Mutations in a nanobody designed against the cysteine protease Prp

Target, the ribosomal processing cysteine protease Prp from Eubacteriales: MIKITIYRNADKQYVRLHCIGHAGFARAGEDIVCAGVSALVINTLNAMEKLTDETFEADTDQTSGLIDVRFQTPVRHDGKLLLDTLVLGLQDIQNQYGTDYSLLTFKEV

Starting nanobody (VHH): EVQLVESGGGLVQAGESLRLSCAASGSVISTSKVGWYRQPPGKQREGVAAIIATGSTYYAESVKGRFAISKANAKNTVYLQMNSLRPEDTAVYYCKVSHDFKNYWGQGTQVTVSS

The two are predicted to dock like this:
Amino acid sequence: MIKITIYRNADKQYVRLHCIGHAGFARAGEDIVCAGVSALVINTLNAMEKLTDETFEADTDQTSGLIDVRFQTPVRHDGKLLLDTLVLGLQDIQNQYGTDYSLLTFKEV
Amino acid sequence: EVQLVESGGGLVQAGESLRLSCAASGSVISTSKVGWYRQPPGKQREGVAAIIATGSTYYAESVKGRFAISKANAKNTVYLQMNSLRPEDTAVYYCKVSHDFKNYWGQGTQVTVSS
Repeated sequence: MIKITIYRNADKQYVRLHCIGHAGFARAGEDIVCAGVSALVINTLNAMEKLTDETFEADTDQTSGLIDVRFQTPVRHDGKLLLDTLVLGLQDIQNQYGTDYSLLTFKEV
Repeated sequence: EVQLVESGGGLVQAGESLRLSCAASGSVISTSKVGWYRQPPGKQREGVAAIIATGSTYYAESVKGRFAISKANAKNTVYLQMNSLRPEDTAVYYCKVSHDFKNYWGQGTQVTVSS
């Protein structure tokens, strides 16, 4: 199971993205969900790094499936669009396959 | 690991121009976001200019129209052209490369603008 937590400040600006976990021993749907979630997260981070002026660093660990992204300043318009697009994709995956394989959570900080 | 070396700083008179260079190890400039930052005396480091992988550029409001960022991908080098310099542009200037979700910084080059 992959757990995704998205942190927003009081003004609803993105400040942190935390992802952890792997597909467990697979049911067929779990392999598809884990691949989809991983592709969306990595593509979003690549786009933010290469195509916007947003500043962040990410800690990653392939053993645990950790991706922990901290934004140096609250995310601005271009980064917000990219992260809103990620949330849309993750919500669609969760709606299609349920919460047994991926769980998206929002937290206010 | 990416190593960055800034050069081209110095002492100039207000109204003059200066060109900074940032040479990077490895062939990372063409595929990475690169930026220039500055730290004025007694102040926090602030963003000055950035160029993203597509070539689009971003500038702090205080330098728009005076500064221009560019890349020479074949030389793995980023430039900052600084025109119409003012005493408030006095700072240590740093280049930054964002690569593989990490930020790499140069050691800095001093720019001093006398009135």

The site runs from a target helix (I42 to L51) through a loop (T52 to F56) into a strand (E57 to T60). Nanobody CDR1 and CDR2 sit by the end of the helix and the loop, while CDR3 lies between helix and strand. Both chains are numbered sequentially, without an antibody numbering scheme. All structures and binding effects described here are computed, not measured.

Mutations are always in the nanobody. Each step is made on, and compared with, the reference, which is the best design up to that point.

1. K33R with I52V reduces predicted binding. In the starting design, K33 of CDR1 hydrogen-bonds to the backbone of target T52 and E54, and I52 of CDR2 rests against target L51. Arginine keeps the charge with a bulkier tip, and valine shortens the nonpolar side chain. The variant cannot be placed reliably, and the two effects cannot be separated.

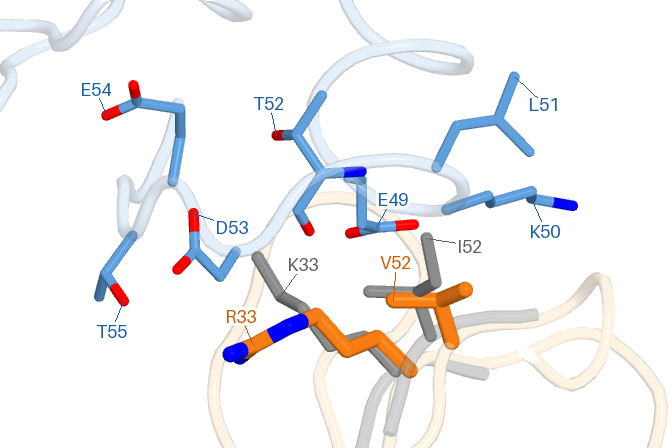
K33R and I52V beside target residues E49 to T55, with old side chains in gray, new ones in orange and the target in blue. In every panel, a dashed line is a polar contact in that particular model; the text goes by what most predictions agree on, which may be fewer bonds.

2. N103T is predicted to be strongly deleterious. N103, in CDR3, hydrogen-bonds to the backbone of target F56. Threonine is also polar, but is shorter and branches next to the main chain, which may fit poorly here. The modelled complex is too uncertain to show the cause.

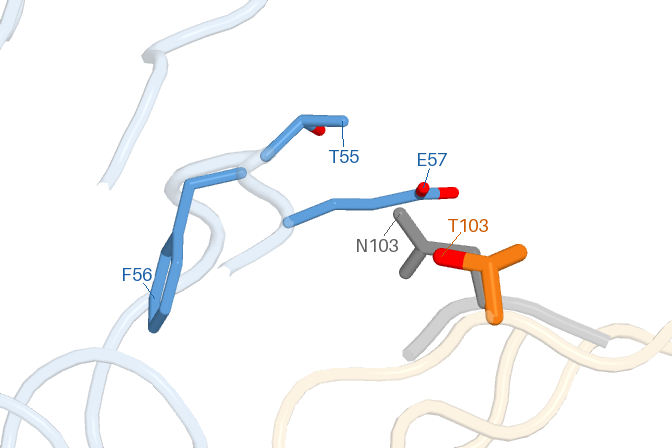
N103T near target T55, F56 and E57.

3. Y58I with D100E leaves predicted binding about unchanged. Isoleucine at CDR2 position 58 lies against target D53, as the tyrosine does. CDR3 position 100 bonds to target E49 through its own backbone, which plausibly explains why a longer acid is tolerated. The reference stays the same.

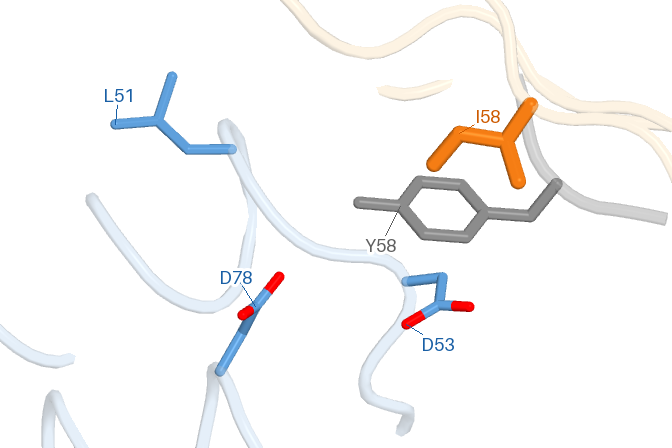
Y58I with target L51, D53 and D78.

4. With Y58F and F101N, the modelled interaction gets much weaker, and no dependable binding geometry emerges. In the reference, the ring of CDR3 residue F101 sits among target L45, N46, E49, F56 and A58, while its backbone bonds to E49 and A58. A small polar amide is a poor substitute in this largely nonpolar pocket. It seems a likelier cause than the missing hydroxyl at nanobody position 58, although neither is tested alone.

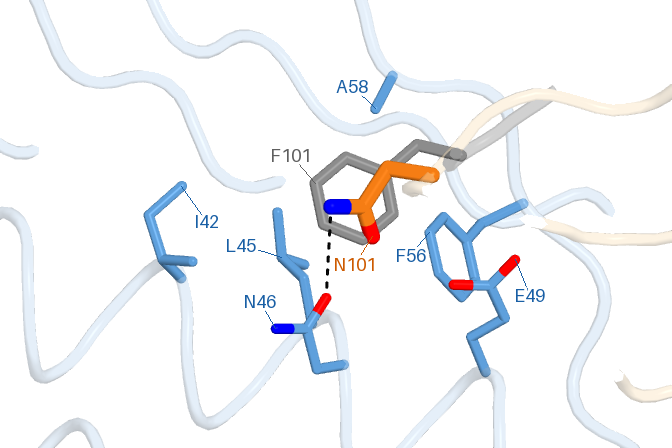
F101N among target I42, L45, N46, E49, F56 and A58.

5. H99M with F101W improves predicted binding. Tryptophan keeps the backbone bonds and the packing against target L45, F56 and A58, and extends to I42, T60 and I67. It also hydrogen-bonds to target N46, as an indole NH can and a phenyl ring cannot. CDR3 position 99 only grazes target E49 with either side chain. The contacts thus suggest better filling of the pocket, without excluding a contribution from methionine. Both mutations enter the reference.

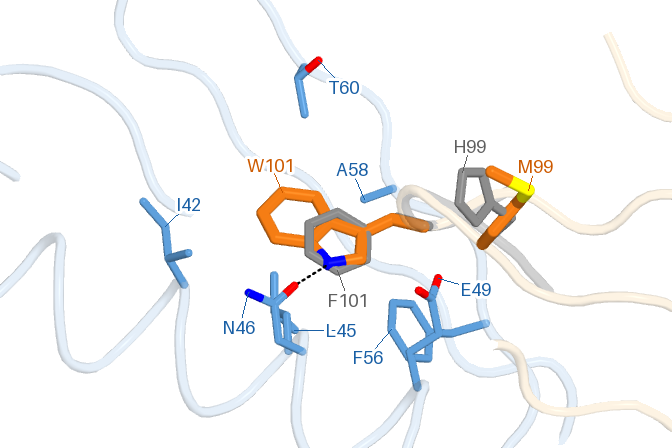
F101W and H99M with target I42, L45, N46, E49, F56, A58 and T60.

6. S98T is predicted to be neutral and is not kept. Serine and threonine at this CDR3 position both lean on target E49, and the added methyl group finds no new partner. A hydrogen bond from nanobody K96 to target T55 disappears at no evident cost.

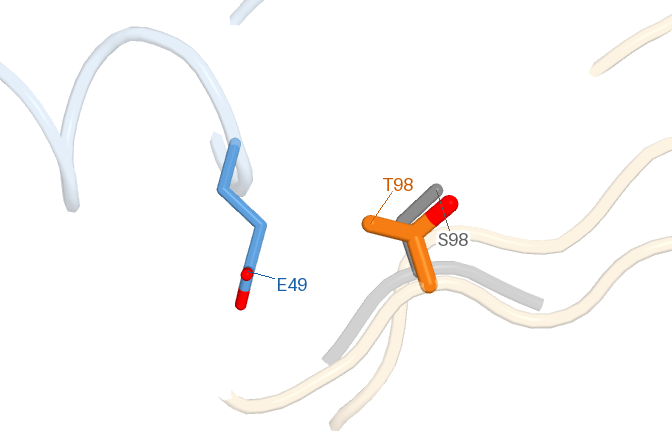
S98T next to target E49.

7. For K33R with T54E, the predicted effect is negative. Arginine retains the bonds that K33 now makes to the backbone of target E49, T52 and E54, and adds packing against target T52 and D53. CDR2 position 54 stays peripheral, with glutamate just brushing target K50 and L51. However, nanobody A53 loses both its packing and its backbone bond with target K50. Either mutation might displace CDR2, and that loss may outweigh the added contacts.

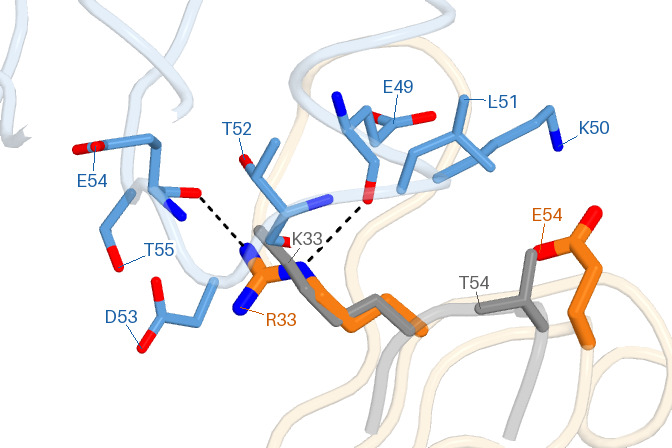
K33R and T54E along target residues E49 to T55.

8. N103G is predicted to be harmless but brings no gain, so asparagine stays. In the reference, N103 bonds to the backbone of target F56 and, through its own backbone, to target E57. Glycine holds no lasting contact, and the bond from nanobody K96 to target T55 also goes. These bonds appear dispensable, so step 2 may reflect the shape of threonine, or the earlier background, more than the loss of asparagine.

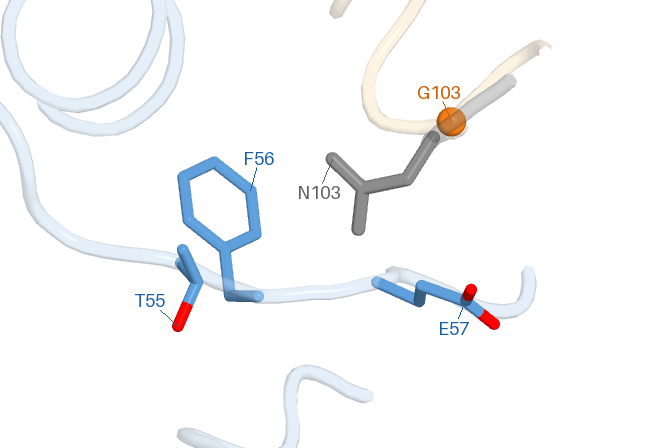
N103G near target T55, F56 and E57.

9. T31N with K33D sharply reduces predicted binding and leaves the nanobody's placement uncertain. T31, in CDR1, bonds to target K50 through its backbone, which asparagine could in principle still do. Aspartate at 33, however, cannot donate hydrogen bonds to the target's backbone carbonyls, and brings negative charge close to target E49, D53 and E54. This charge reversal is the more plausible cause.

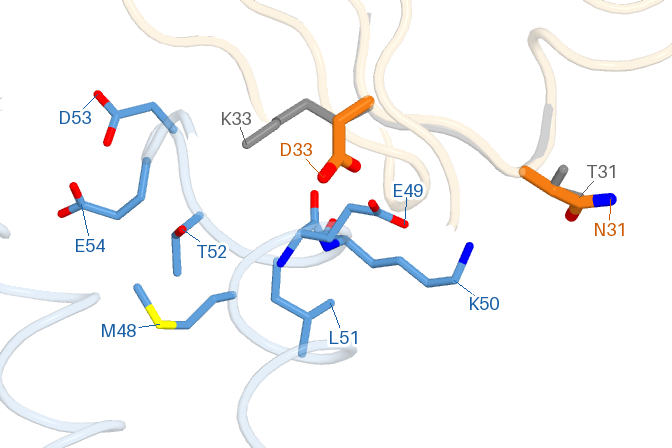
K33D and T31N, overlaid on the earlier design's pose, with target residues M48 to E54.

10. Y58F with D100V is predicted to be very harmful, and the model settles on no trustworthy complex. The reference contacts, Y58 against target D53 and the D100 backbone with target E49, do not explain this. Since glutamate is tolerated at 100, a branched nonpolar residue may disturb the CDR3 conformation beside W101, but Y58F cannot be excluded.

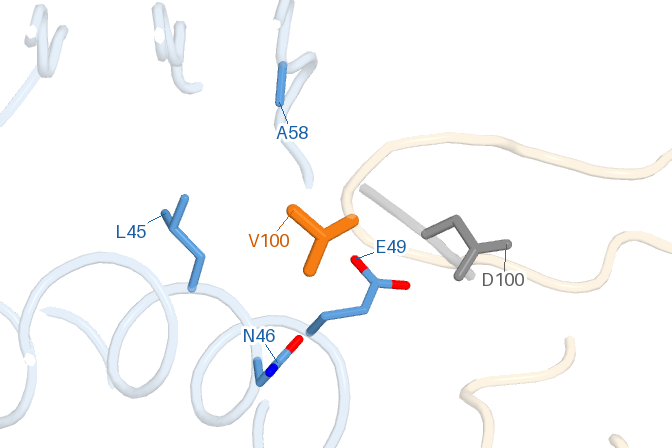
D100V with target L45, N46, E49 and A58.

11. The modelled interaction gets far weaker with M99L and W101L, and the binding mode becomes unclear. M99 makes only marginal contact with target E49, whereas W101 fills the pocket between helix and strand. Leucine is nonpolar but much smaller, and its side chain cannot bond to target N46. Hydrophobicity alone is probably insufficient at 101, though the mutation at 99 may contribute.

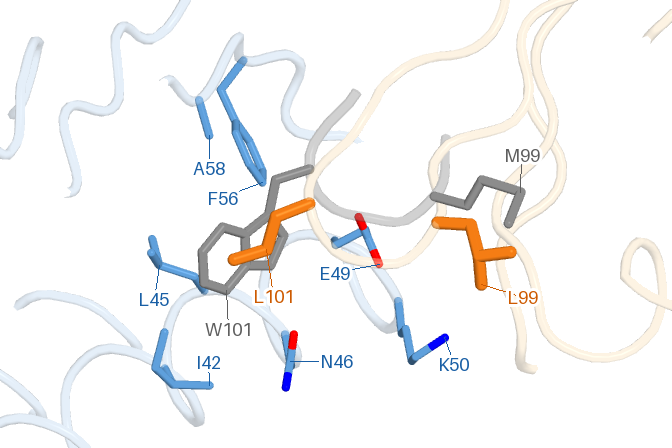
W101L and M99L with target I42, L45, N46, E49, K50, F56 and A58.

12. K102D is predicted to be deleterious. K102, in CDR3, forms a salt bridge with target D59 and a hydrogen bond to the backbone of target A58. Aspartate loses both and merely skims target E49, while nanobody N103 loses its backbone bond to target E57. An acid is presumably unwelcome beside this acidic strand.

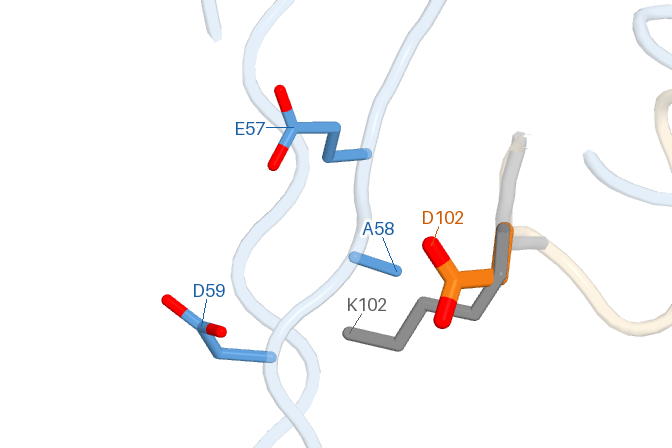
K102D beside target E57, A58 and D59.

13. With A53V and S98A, the modelled interaction gets stronger, and both are carried forward. Valine in CDR2 keeps the backbone bond and packing with target K50, and alanine at 98 still touches target E49. The contact partners are the same, so they do not explain the gain. Valine may cover more of the lysine's aliphatic stem, or position 98 may be better without a hydroxyl.

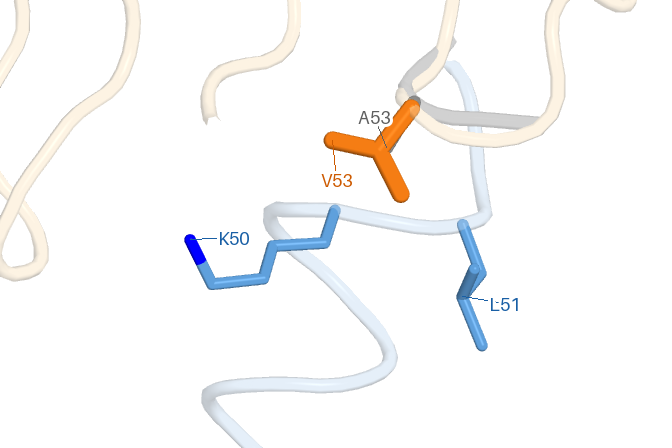
A53V beside target K50 and L51.

14. Predicted binding is reduced by A98V with K102R. Valine still meets target E49, and nanobody W101 gains contact with that residue. Arginine, despite its positive charge, loses the links to target D59 and A58 and has only slight contact with E49. The reach and shape of lysine may matter as well as its charge, although the bulkier valine could also shift CDR3.

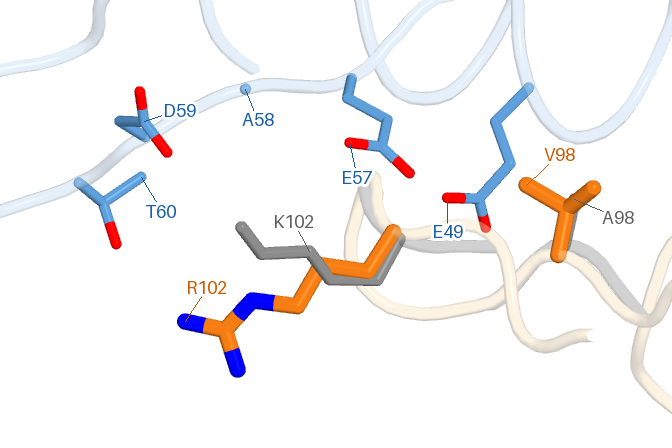
K102R and A98V with target E49 and E57 to T60.

15. Y58F with N103S has no clear predicted effect and is not adopted. Phenylalanine preserves the contact with target D53. Serine gives up the bond to target F56, but bonds to target E57 through both backbone and side chain. This tolerance of Y58F points toward F101N and D100V as the main liabilities in steps 4 and 10, although the backgrounds differ.

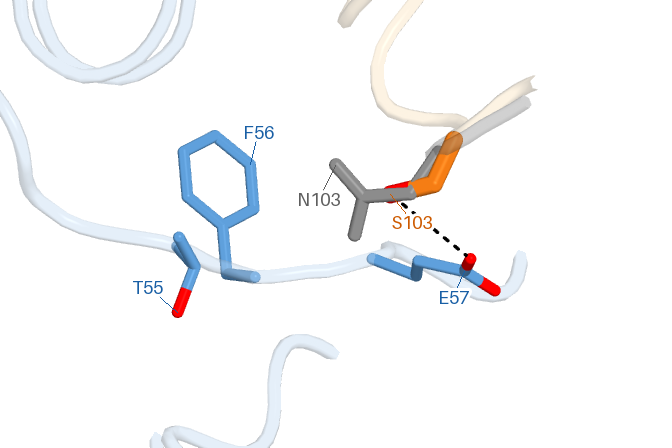
N103S near target T55, F56 and E57.

16. The predicted effect of I52W with A98E is strongly negative, with no reliable fit to the target. Nanobody I52 now lies against target L51 and T52, where tryptophan may be too large. Glutamate at 98 would place a negative charge directly against target E49. Crowding, repulsion or both could be responsible.

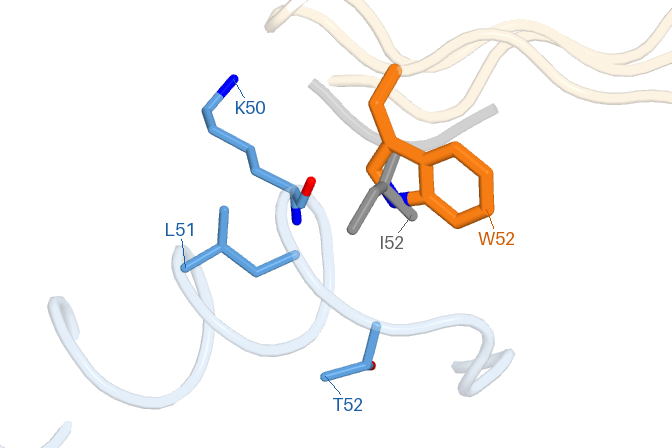
I52W beside target K50, L51 and T52.

17. K33L with I52E greatly reduces predicted binding, and the complex is again poorly defined. Leucine removes the amino group that bonds to the backbone of target E49, T52 and E54. Glutamate puts a charge against nonpolar target L51, near the acidic loop. Both look unfavorable, and their shares are unresolved.

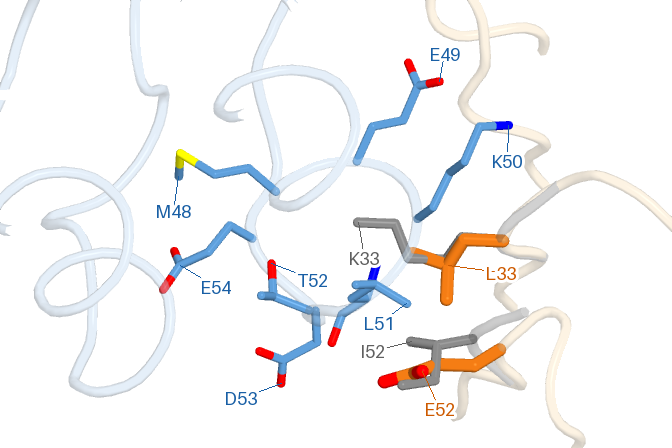
K33L and I52E, overlaid on the earlier design's pose, with target residues M48 to E54.

18. I52T is predicted to be beneficial and joins the reference. Threonine keeps the contact with target L51 but no longer reaches target T52, which nanobody Y58 now touches. The smaller residue may let CDR2 settle more closely. Size alone may not be the explanation, since the similarly shaped valine accompanies a loss in step 1, albeit together with K33R.

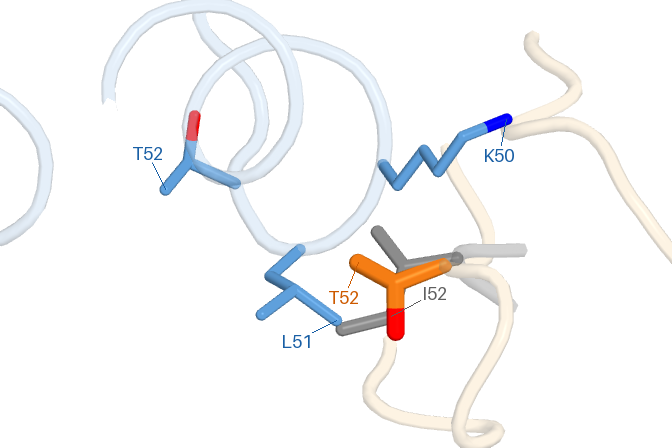
I52T beside target K50, L51 and T52.

19. T31D leaves predicted binding essentially unchanged, and threonine is retained. The backbone bond to target K50 persists, and the new carboxylate forms no salt bridge. This side chain appears to matter little, consistent with K33D being the main problem in step 9.

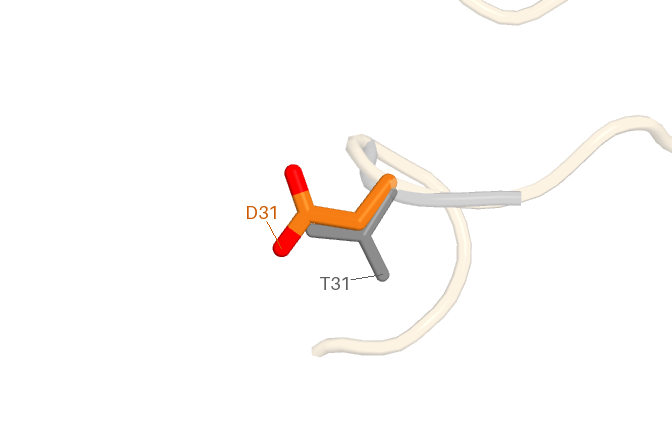
T31D, with no target residue close enough to be drawn.

The best design is that of step 18, which carries I52T, A53V, S98A, H99M and F101W. Its interface is modelled with confidence, and its predicted binding is much improved over the start.

Final nanobody: EVQLVESGGGLVQAGESLRLSCAASGSVISTSKVGWYRQPPGKQREGVAAITVTGSTYYAESVKGRFAISKANAKNTVYLQMNSLRPEDTAVYYCKVAMDWKNYWGQGTQVTVSS

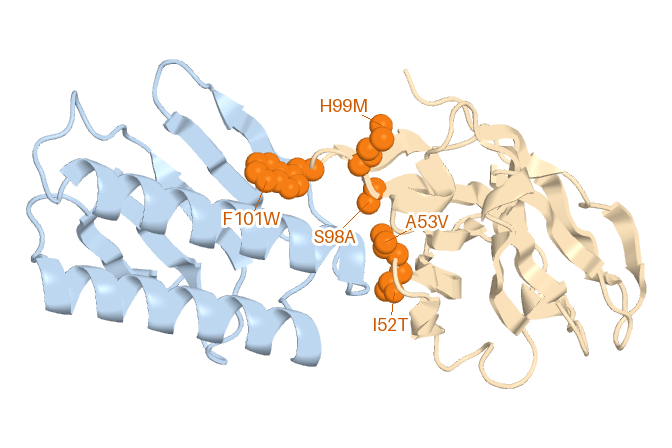
The final complex, with the target in pale blue, the nanobody in pale orange and side chains that differ from the start as orange spheres.

The predictions favor a large aromatic residue at nanobody position 101. Tryptophan there fills the pocket lined by target I42, L45, F56, A58, T60 and I67 and bonds to N46. Two lysines are favored around this anchor: K33 for the target backbone at E49, T52 and E54, and K102 for target D59 and A58. Every variant replacing either lysine is predicted to bind less well, even with arginine, though only K102D is tested alone.

Compact side chains are favored against the target helix: threonine at nanobody position 52 by L51, valine at 53 by K50 and alanine at 98 by E49, the last two supported only as a pair. Nanobody positions 31, 58 and 103 are more permissive, and 100 accepts either acid. In the final model, nanobody Y37 and K96 also bond to target T55, and Y58 to target D78, though their value is not established.

The predictions argue against an acid at nanobody position 102 and, in the starting background, threonine at 103. With less certainty, because these mutations come in pairs, they also disfavor acids at 33, 52 and 98, leucine at 33, a bulky ring at 52, valine at 100 and small residues at 101.